# Nanobody design against a Burkholderia response regulatory domain

The target was a response regulatory domain-containing protein from Burkholderia sp. Leaf177.

Target sequence: MCYSLEIGLIVQLCRSCTAARLRTLIPVFEKMSKRLPHDDQTEFSVWNKKRSVQPGIQRKVLVAHTDRSIGESIVLMLGLRGNSSMYAPDLESLHLQLDFWDPAVVFIDTRLEDKTDYAFMLAMKSDPLHSARLWIAMSDIAKEESAETLRNMGFDGLCRRPCPVWKLYEILNEFYLPITRQHDPDQDK

Starting nanobody, numbered sequentially: QVQLQESGGGLVQPGGSLRLSCAASGRTSGVIGMSWFRQAPGKEREFVAVAIVKGGSTFYADSVQGRFTVSRDDAKNTVYLQMNSLKPEDTAVYYCAIAIRSSTGRPDYYWGQGTQVTVSA

Co-folded model of the target and the binder:
Amino acid sequence: MCYSLEIGLIVQLCRSCTAARLRTLIPVFEKMSKRLPHDDQTEFSVWNKKRSVQPGIQRKVLVAHTDRSIGESIVLMLGLRGNSSMYAPDLESLHLQLDFWDPAVVFIDTRLEDKTDYAFMLAMKSDPLHSARLWIAMSDIAKEESAETLRNMGFDGLCRRPCPVWKLYEILNEFYLPITRQHDPDQDK
Amino acid sequence: QVQLQESGGGLVQPGGSLRLSCAASGRTSGVIGMSWFRQAPGKEREFVAVAIVKGGSTFYADSVQGRFTVSRDDAKNTVYLQMNSLKPEDTAVYYCAIAIRSSTGRPDYYWGQGTQVTVSA
Repeated sequence: MCYSLEIGLIVQLCRSCTAARLRTLIPVFEKMSKRLPHDDQTEFSVWNKKRSVQPGIQRKVLVAHTDRSIGESIVLMLGLRGNSSMYAPDLESLHLQLDFWDPAVVFIDTRLEDKTDYAFMLAMKSDPLHSARLWIAMSDIAKEESAETLRNMGFDGLCRRPCPVWKLYEILNEFYLPITRQHDPDQDK
Repeated sequence: QVQLQESGGGLVQPGGSLRLSCAASGRTSGVIGMSWFRQAPGKEREFVAVAIVKGGSTFYADSVQGRFTVSRDDAKNTVYLQMNSLKPEDTAVYYCAIAIRSSTGRPDYYWGQGTQVTVSA
């Protein structure tokens, strides 16, 4: 049976294929699917392991991103997993949504910041209301976006762009897990 | 130096509709959001709806989603709240609020004096 591209062309090829041809196609398909939405090769780290304090609370997640298509796609995909998610195109919109919607988790594209000073994030860090949120940088690999710099500016973690949406799911699932279930030894193999 | 004038409140039967208006005047440069809040007697003021200027996004409280629509007229610096399928629990004083960009990065919020909406069963 053929995999991927279950359109008539692939089905026809599989019916005439030898096992060797199918084996050649399977690694290409796996490589392609591992590269979508964005490849895991990008560095990913969460150094402040914050937790939601209330089980069953609505999972409100804000995605601030310079590219509307990418930001709205992330929001859609997070919503398919039961998260209540919204898109912000800039820091002004982000601030209003923080005030009116009060999300617990913010994924923020570092291109929205002035990386010479990170003034927005420093303001968030200094305010106990906002510093209590989980702040994840969607960042580049440039030196002004090092893990040390982002940590010092008040971020709790990073995901290098392009950020795979399933990594964002992992961050959210860890944040919303009950504390007593977070460290299950049976999951460490 | 910003003045907000709400209008359009009144008495309406359950299931009815009202349209609120709020006109902003004075120093209105730098408005980034225009919003509605409400306060019922003995309750805290609560968020109802906001129209964000850049990008045109709107947000609603869960209790009014699908029934209320916020909109803006950019030329008049006016925000509207169309309220449909009104229920007695929508009875409140409705306040207009605008958010203006500030040098500290946090918006400055300015409030109107409110307009009464009463939905009598």

All structures and outcomes here were computed predictions about the interface, not measurements.

## CDR2 and CDR3 along the target helix

The first design changed the nanobody's Ile52 to Trp and Pro107 to Gly. Ile52 in CDR2 had rested on target Ser93 and Leu96, and Pro107 in CDR3 on target His95. The pair was predicted to be strongly affinity-reducing. No reliable pose emerged; tryptophan's bulk or glycine's flexibility could have been responsible.

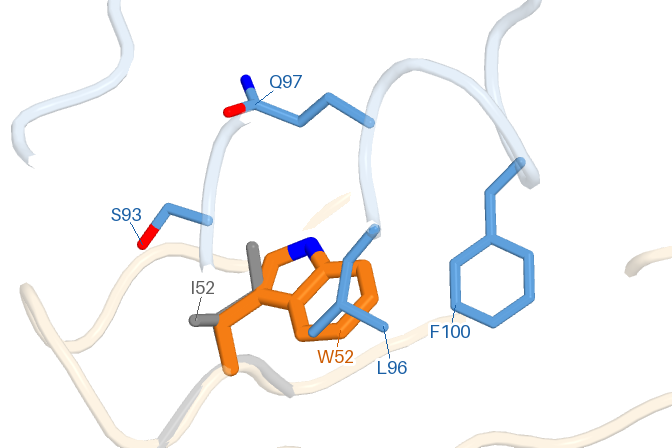
Ile52 to Trp, overlaid on the earlier pose near target Ser93, Leu96, Gln97 and Phe100, with the old side chain gray, the new orange and the target blue. The close-ups each come from a single predicted structure, whose polar contacts are dashed; the text goes by what most predictions agree on, which may be fewer bonds.

The next design changed Phe59 to Lys and Gly105 to Asn. Phe59 had touched target Met86, while Gly105's backbone hydrogen-bonded to target His95. The modelled interaction was greatly strengthened, making this the incumbent, or best design so far. Lys59 lay against target Met86 and Trp101 and hydrogen-bonded to the backbone of target Ser85. Asn105 kept the backbone bond and reached target Leu91 and Phe120. Either extension of the interface could explain the gain.

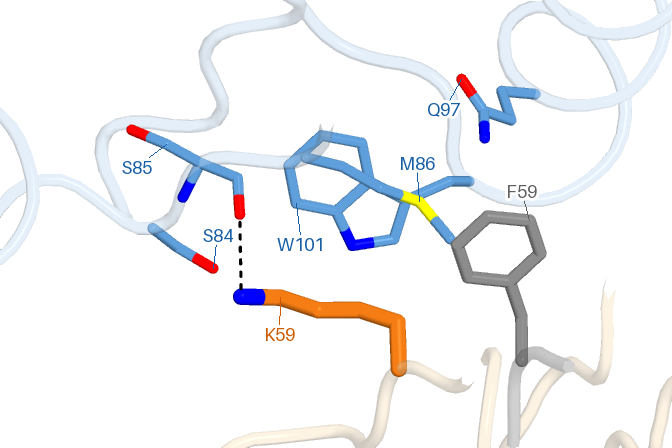
Phe59 to Lys beside target Ser85, Met86 and Trp101.

## The rim of the interface

Thr28 to Leu in CDR1 came with Ser57 to Thr in CDR2; neither original residue had a steady target contact. In a word, the prediction was worse, and the incumbent stayed. Leu28 found no lasting partner and Thr57 only grazed target Arg68 and Glu72, leaving the loss unexplained.

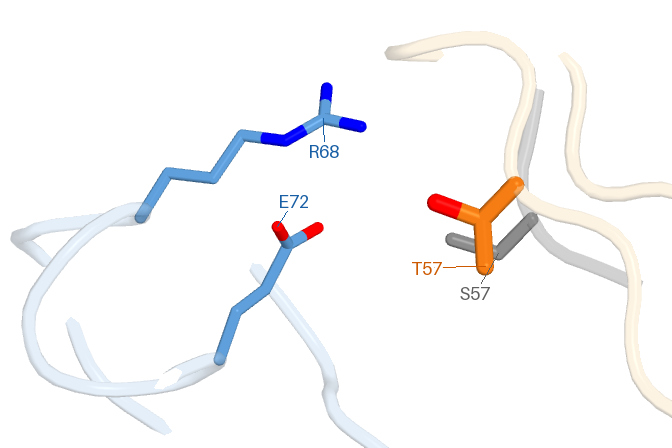
Ser57 to Thr near target Arg68 and Glu72.

Ser57 to Thr was then paired with Thr104 to Ser, at another position without steady contact. This variant was a stronger predicted binder and became the incumbent. Thr57 now rested on target Met86, perhaps through its added methyl group, while Ser104 stayed free. Since Thr57 appeared in both a loss and a gain, it could not take sole credit.

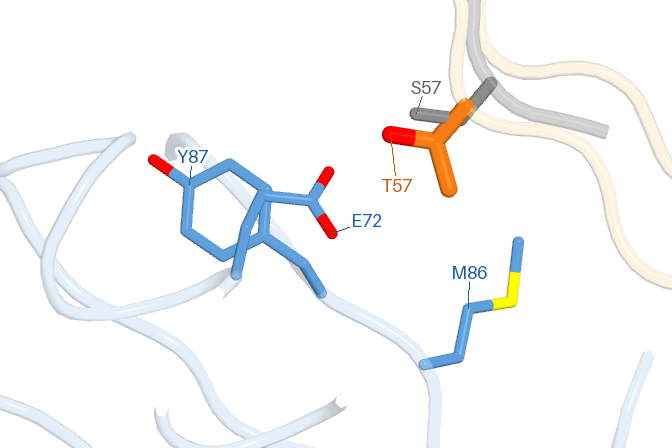
Ser57 to Thr near target Glu72, Met86 and Tyr87.

## Between the target's strand and helix

Ile52, now touching target Met86, Leu96 and Gln97, was changed alone to Val. As a result, predicted affinity was gained, and Val52 joined the incumbent. It retained only the Gln97 contact. Fewer contacts can be better: the shorter branch probably fitted a tight space more easily.

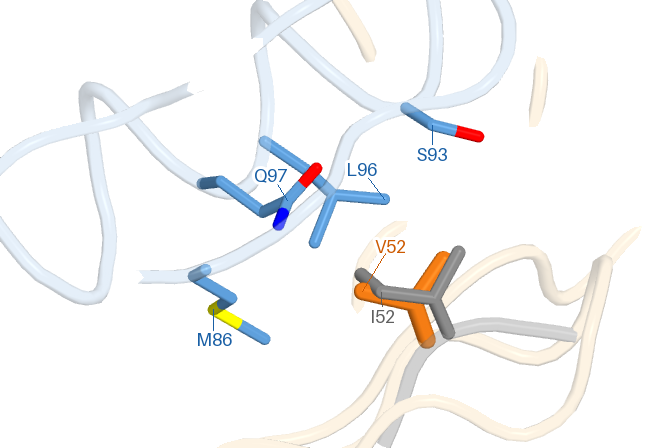
Ile52 to Val among target Met86, Ser93, Leu96 and Gln97.

Lys59 to Gln came with Ala97 to Tyr. Lys59 had hydrogen-bonded to target Ser84 and Ser85 and lain against Met86 and Trp101; the nanobody's Ala97 had touched target Phe100. The pair was predicted to be sharply affinity-reducing and was discarded. No dependable pose formed. Glutamine may have lacked lysine's reach, or tyrosine may have crowded Phe100.

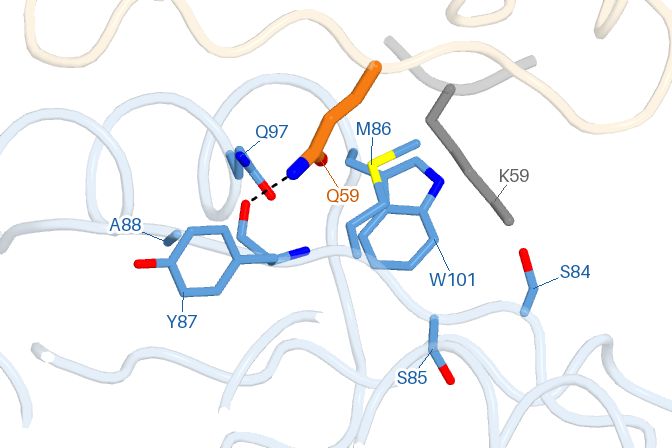
Lys59 to Gln beside target Ser84, Ser85, Met86 and Trp101.

Another design changed Gly55 to Gln and Tyr109 to Gln. Gly55's backbone had bonded to target Arg68; Tyr109 had hydrogen-bonded to target Asp99 and leaned on Phe100. The modelled interaction was preserved, so the incumbent remained. Gln55 traded Arg68 for hydrogen bonds to target Gln97 and the Tyr87 backbone. Gln109 kept tyrosine's contacts, suggesting that a long polar side chain could stand in for the ring.

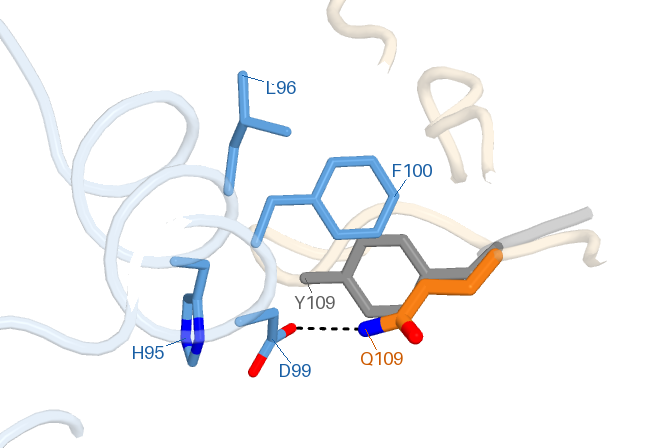
Tyr109 to Gln beside target Asp99 and Phe100.

Val50 to Glu was combined with Asn105 to Ala. Val50 had touched target Met86 and Phe100, and Asn105 target Leu91, His95 and Phe120. The prediction, summed up, was far worse, and both edits were dropped. The pose was uncertain. Burying a charge between hydrophobic residues is costly, though shortening Asn105 may also have mattered.

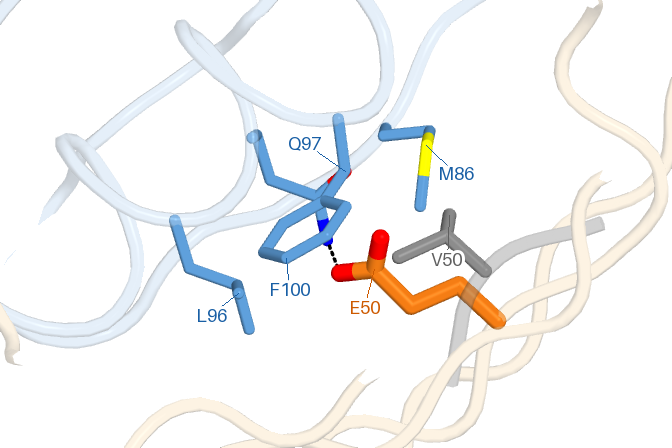
Val50 to Glu among target Met86, Leu96, Gln97 and Phe100.

Lys59 to Phe and Asn105 to Gly restored two starting residues, replacing side chains that had reached the target's Ser84 to Met86 strand and its Leu91 and Phe120. This variant was a much weaker predicted binder than the incumbent. The pose shifted, Phe59 touched target Met86 and Gln97 without hydrogen bonds, and Gly105 only brushed target His95. This supported the value of Lys59 and Asn105 together, without separating them.

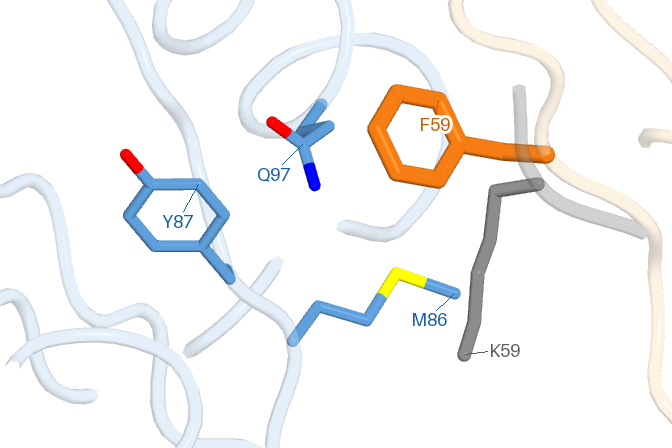
Lys59 to Phe near target Met86, Tyr87 and Gln97, with the old binder overlaid on the new pose.

## The helix face from Ser93 to Phe100

Arg106 to Ser accompanied Tyr109 to Asn. Arg106 had lain on target His95, and Tyr109 on target Asp99 and Phe100. Much predicted affinity was lost as a result, and the incumbent stood. Ser106 still touched His95 and Asn109 still bonded to Asp99, but elsewhere the nanobody lost contact with target Phe120 and hydrogen bonds to Arg68 and Ser84. The shorter side chains may have seated it less well.

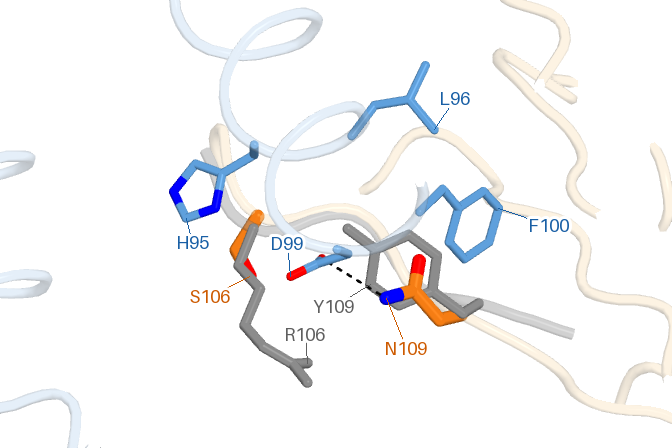
Tyr109 to Asn and Arg106 to Ser beside target His95, Asp99 and Phe100.

Next came Val52 to Glu and Arg106 to Lys, at residues touching target Gln97 and His95 respectively. The pair was predicted to be heavily affinity-reducing and was set aside. Lys106 kept its contact. Glu52 hydrogen-bonded to target Ser93 and touched Leu96, but neighbouring CDR2 residues lost target Met86, Pro89 and Arg68. The longer, charged side chain at 52 plausibly disturbed the loop.

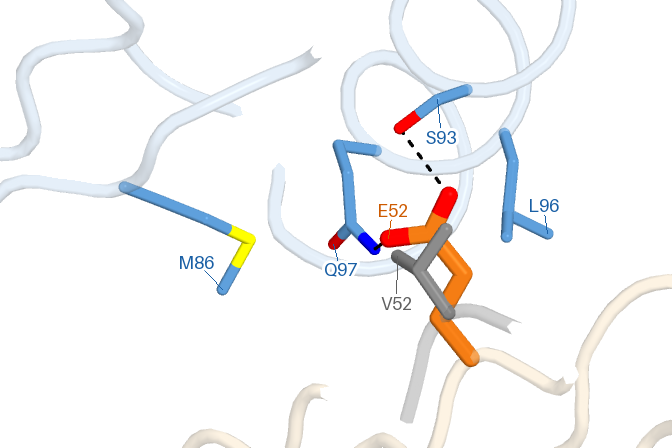
Val52 to Glu among target Met86, Ser93, Leu96 and Gln97.

Val52, resting on target Gln97, was then changed alone to Thr. The computed interaction was preserved, and the incumbent kept valine. Thr52 touched target Leu96 and Gln97. Threonine has nearly valine's shape, so size seemed to matter more here than strict hydrophobicity.

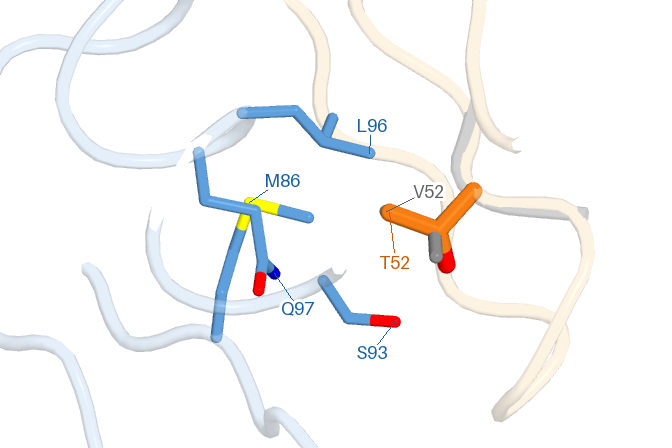
Val52 to Thr beside target Leu96 and Gln97.

## CDR2 and the Met86 strand

Gly55 to Ala came with Lys59 to Tyr. Gly55 had bonded to target Arg68, and Lys59 to target Ser84 and Ser85. In short, the prediction was much worse, and neither edit was kept. Ala55 retained its bond and added target Pro89. Tyr59 touched target Met86 and bonded to the Tyr87 backbone, but gave up both serines and Trp101. A rigid ring probably could not follow lysine's path along the strand.

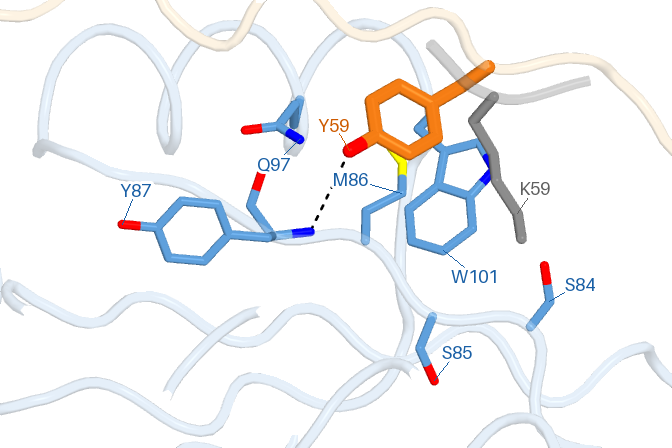
Lys59 to Tyr beside target Ser84, Ser85, Met86, Tyr87 and Trp101.

Val52 to His was a single edit at the contact with target Gln97. The variant was a far weaker predicted binder than the incumbent, which stayed. No trustworthy pose was found. The ring was probably too large for a site that suited valine and threonine.

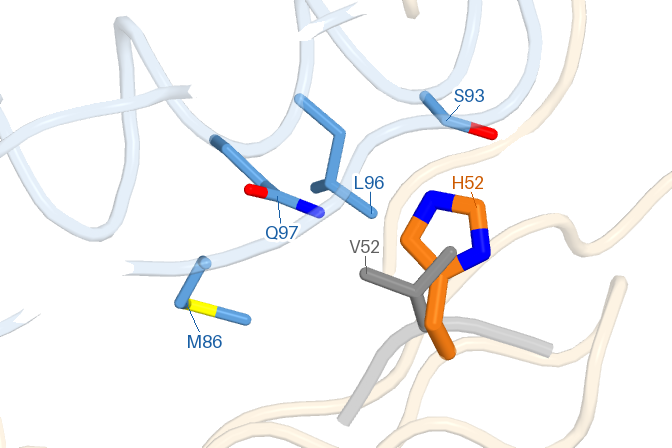
Val52 to His among target Met86, Ser93, Leu96 and Gln97.

## Around His95 and Phe100

Ile98 to Met was paired with Arg106 to Gln. Ile98 had only skimmed target Phe100, while Arg106 lay on target His95. Predicted affinity was neither gained nor lost, leaving the incumbent in place. Both replacements made the same contacts as before, suggesting that position 106 did not need a positive charge.

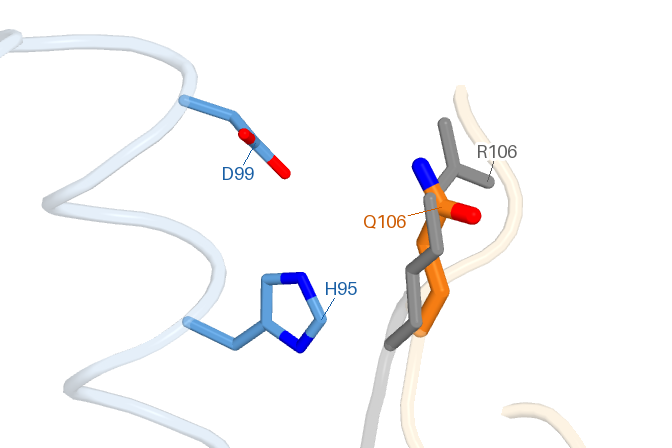
Arg106 to Gln near target His95 and Asp99.

Val52 to Arg came with Tyr109 to Leu. Val52 had touched target Gln97, and Tyr109 target Asp99 and Phe100. The pair was predicted to be strongly affinity-reducing and was not kept. The pose moved, with Arg52 bonding to target Ser93 and touching Leu96. Leu109 kept its packing but could not hydrogen-bond to Asp99. Crowding at 52 or that missing bond could account for the loss.

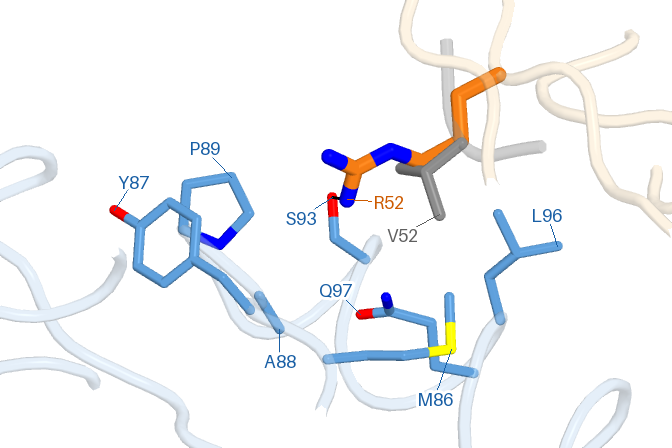
Val52 to Arg near target Met86, Ser93, Leu96 and Gln97.

Ala99 to Ser was tried with Asn105 to Gly. The nanobody's Ala99 had sat against target Leu96 and Phe100, and Asn105 against target Leu91 and Phe120. The modelled interaction was greatly weakened, and the incumbent held. No convincing pose resulted. A hydroxyl may have suited the hydrophobic patch poorly, and glycine removed the side chain that reached Phe120.

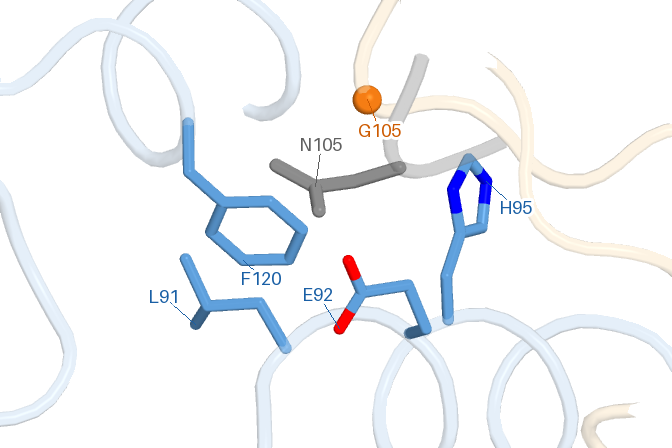
Asn105 to Gly near target Leu91, His95 and Phe120.

## What the target favored

The best design carried Ile52 to Val, Ser57 to Thr, Phe59 to Lys, Thr104 to Ser and Gly105 to Asn. It was predicted to bind far better than the start, with a confidently modelled interface.

Final sequence: QVQLQESGGGLVQPGGSLRLSCAASGRTSGVIGMSWFRQAPGKEREFVAVAVVKGGTTKYADSVQGRFTVSRDDAKNTVYLQMNSLKPEDTAVYYCAIAIRSSSNRPDYYWGQGTQVTVSA

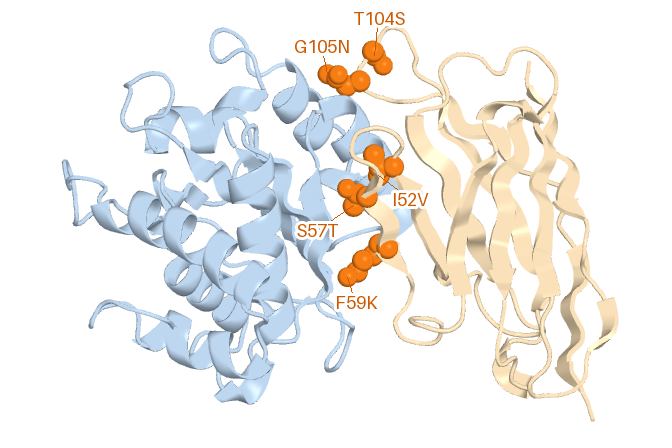
The final complex, with the target pale blue, the nanobody pale orange and the changed side chains as orange spheres.

The predictions favored a mostly hydrophobic cradle for target Phe100, including the nanobody's Phe37, Phe47, Val50, Ala97 and Ala99. On either side, they favored long, flexible Lys59 along the target's Ser84 to Met86 strand and Asn105 against target Leu91 and Phe120, although these two were never tested singly. Salt bridges from Lys54 to target Asp90 and Arg101 to target Glu92 were present at both start and finish, but went untested.

The clearest preference was a small, branched valine or threonine at 52. Position 109 appeared to want a long hydrogen-bonding side chain facing target Asp99, while 106 accepted arginine or glutamine. The predictions argued against large side chains at 52 and, less firmly because those edits came in pairs, against rings at 59 and added charge, polarity or bulk within the Phe100 cradle.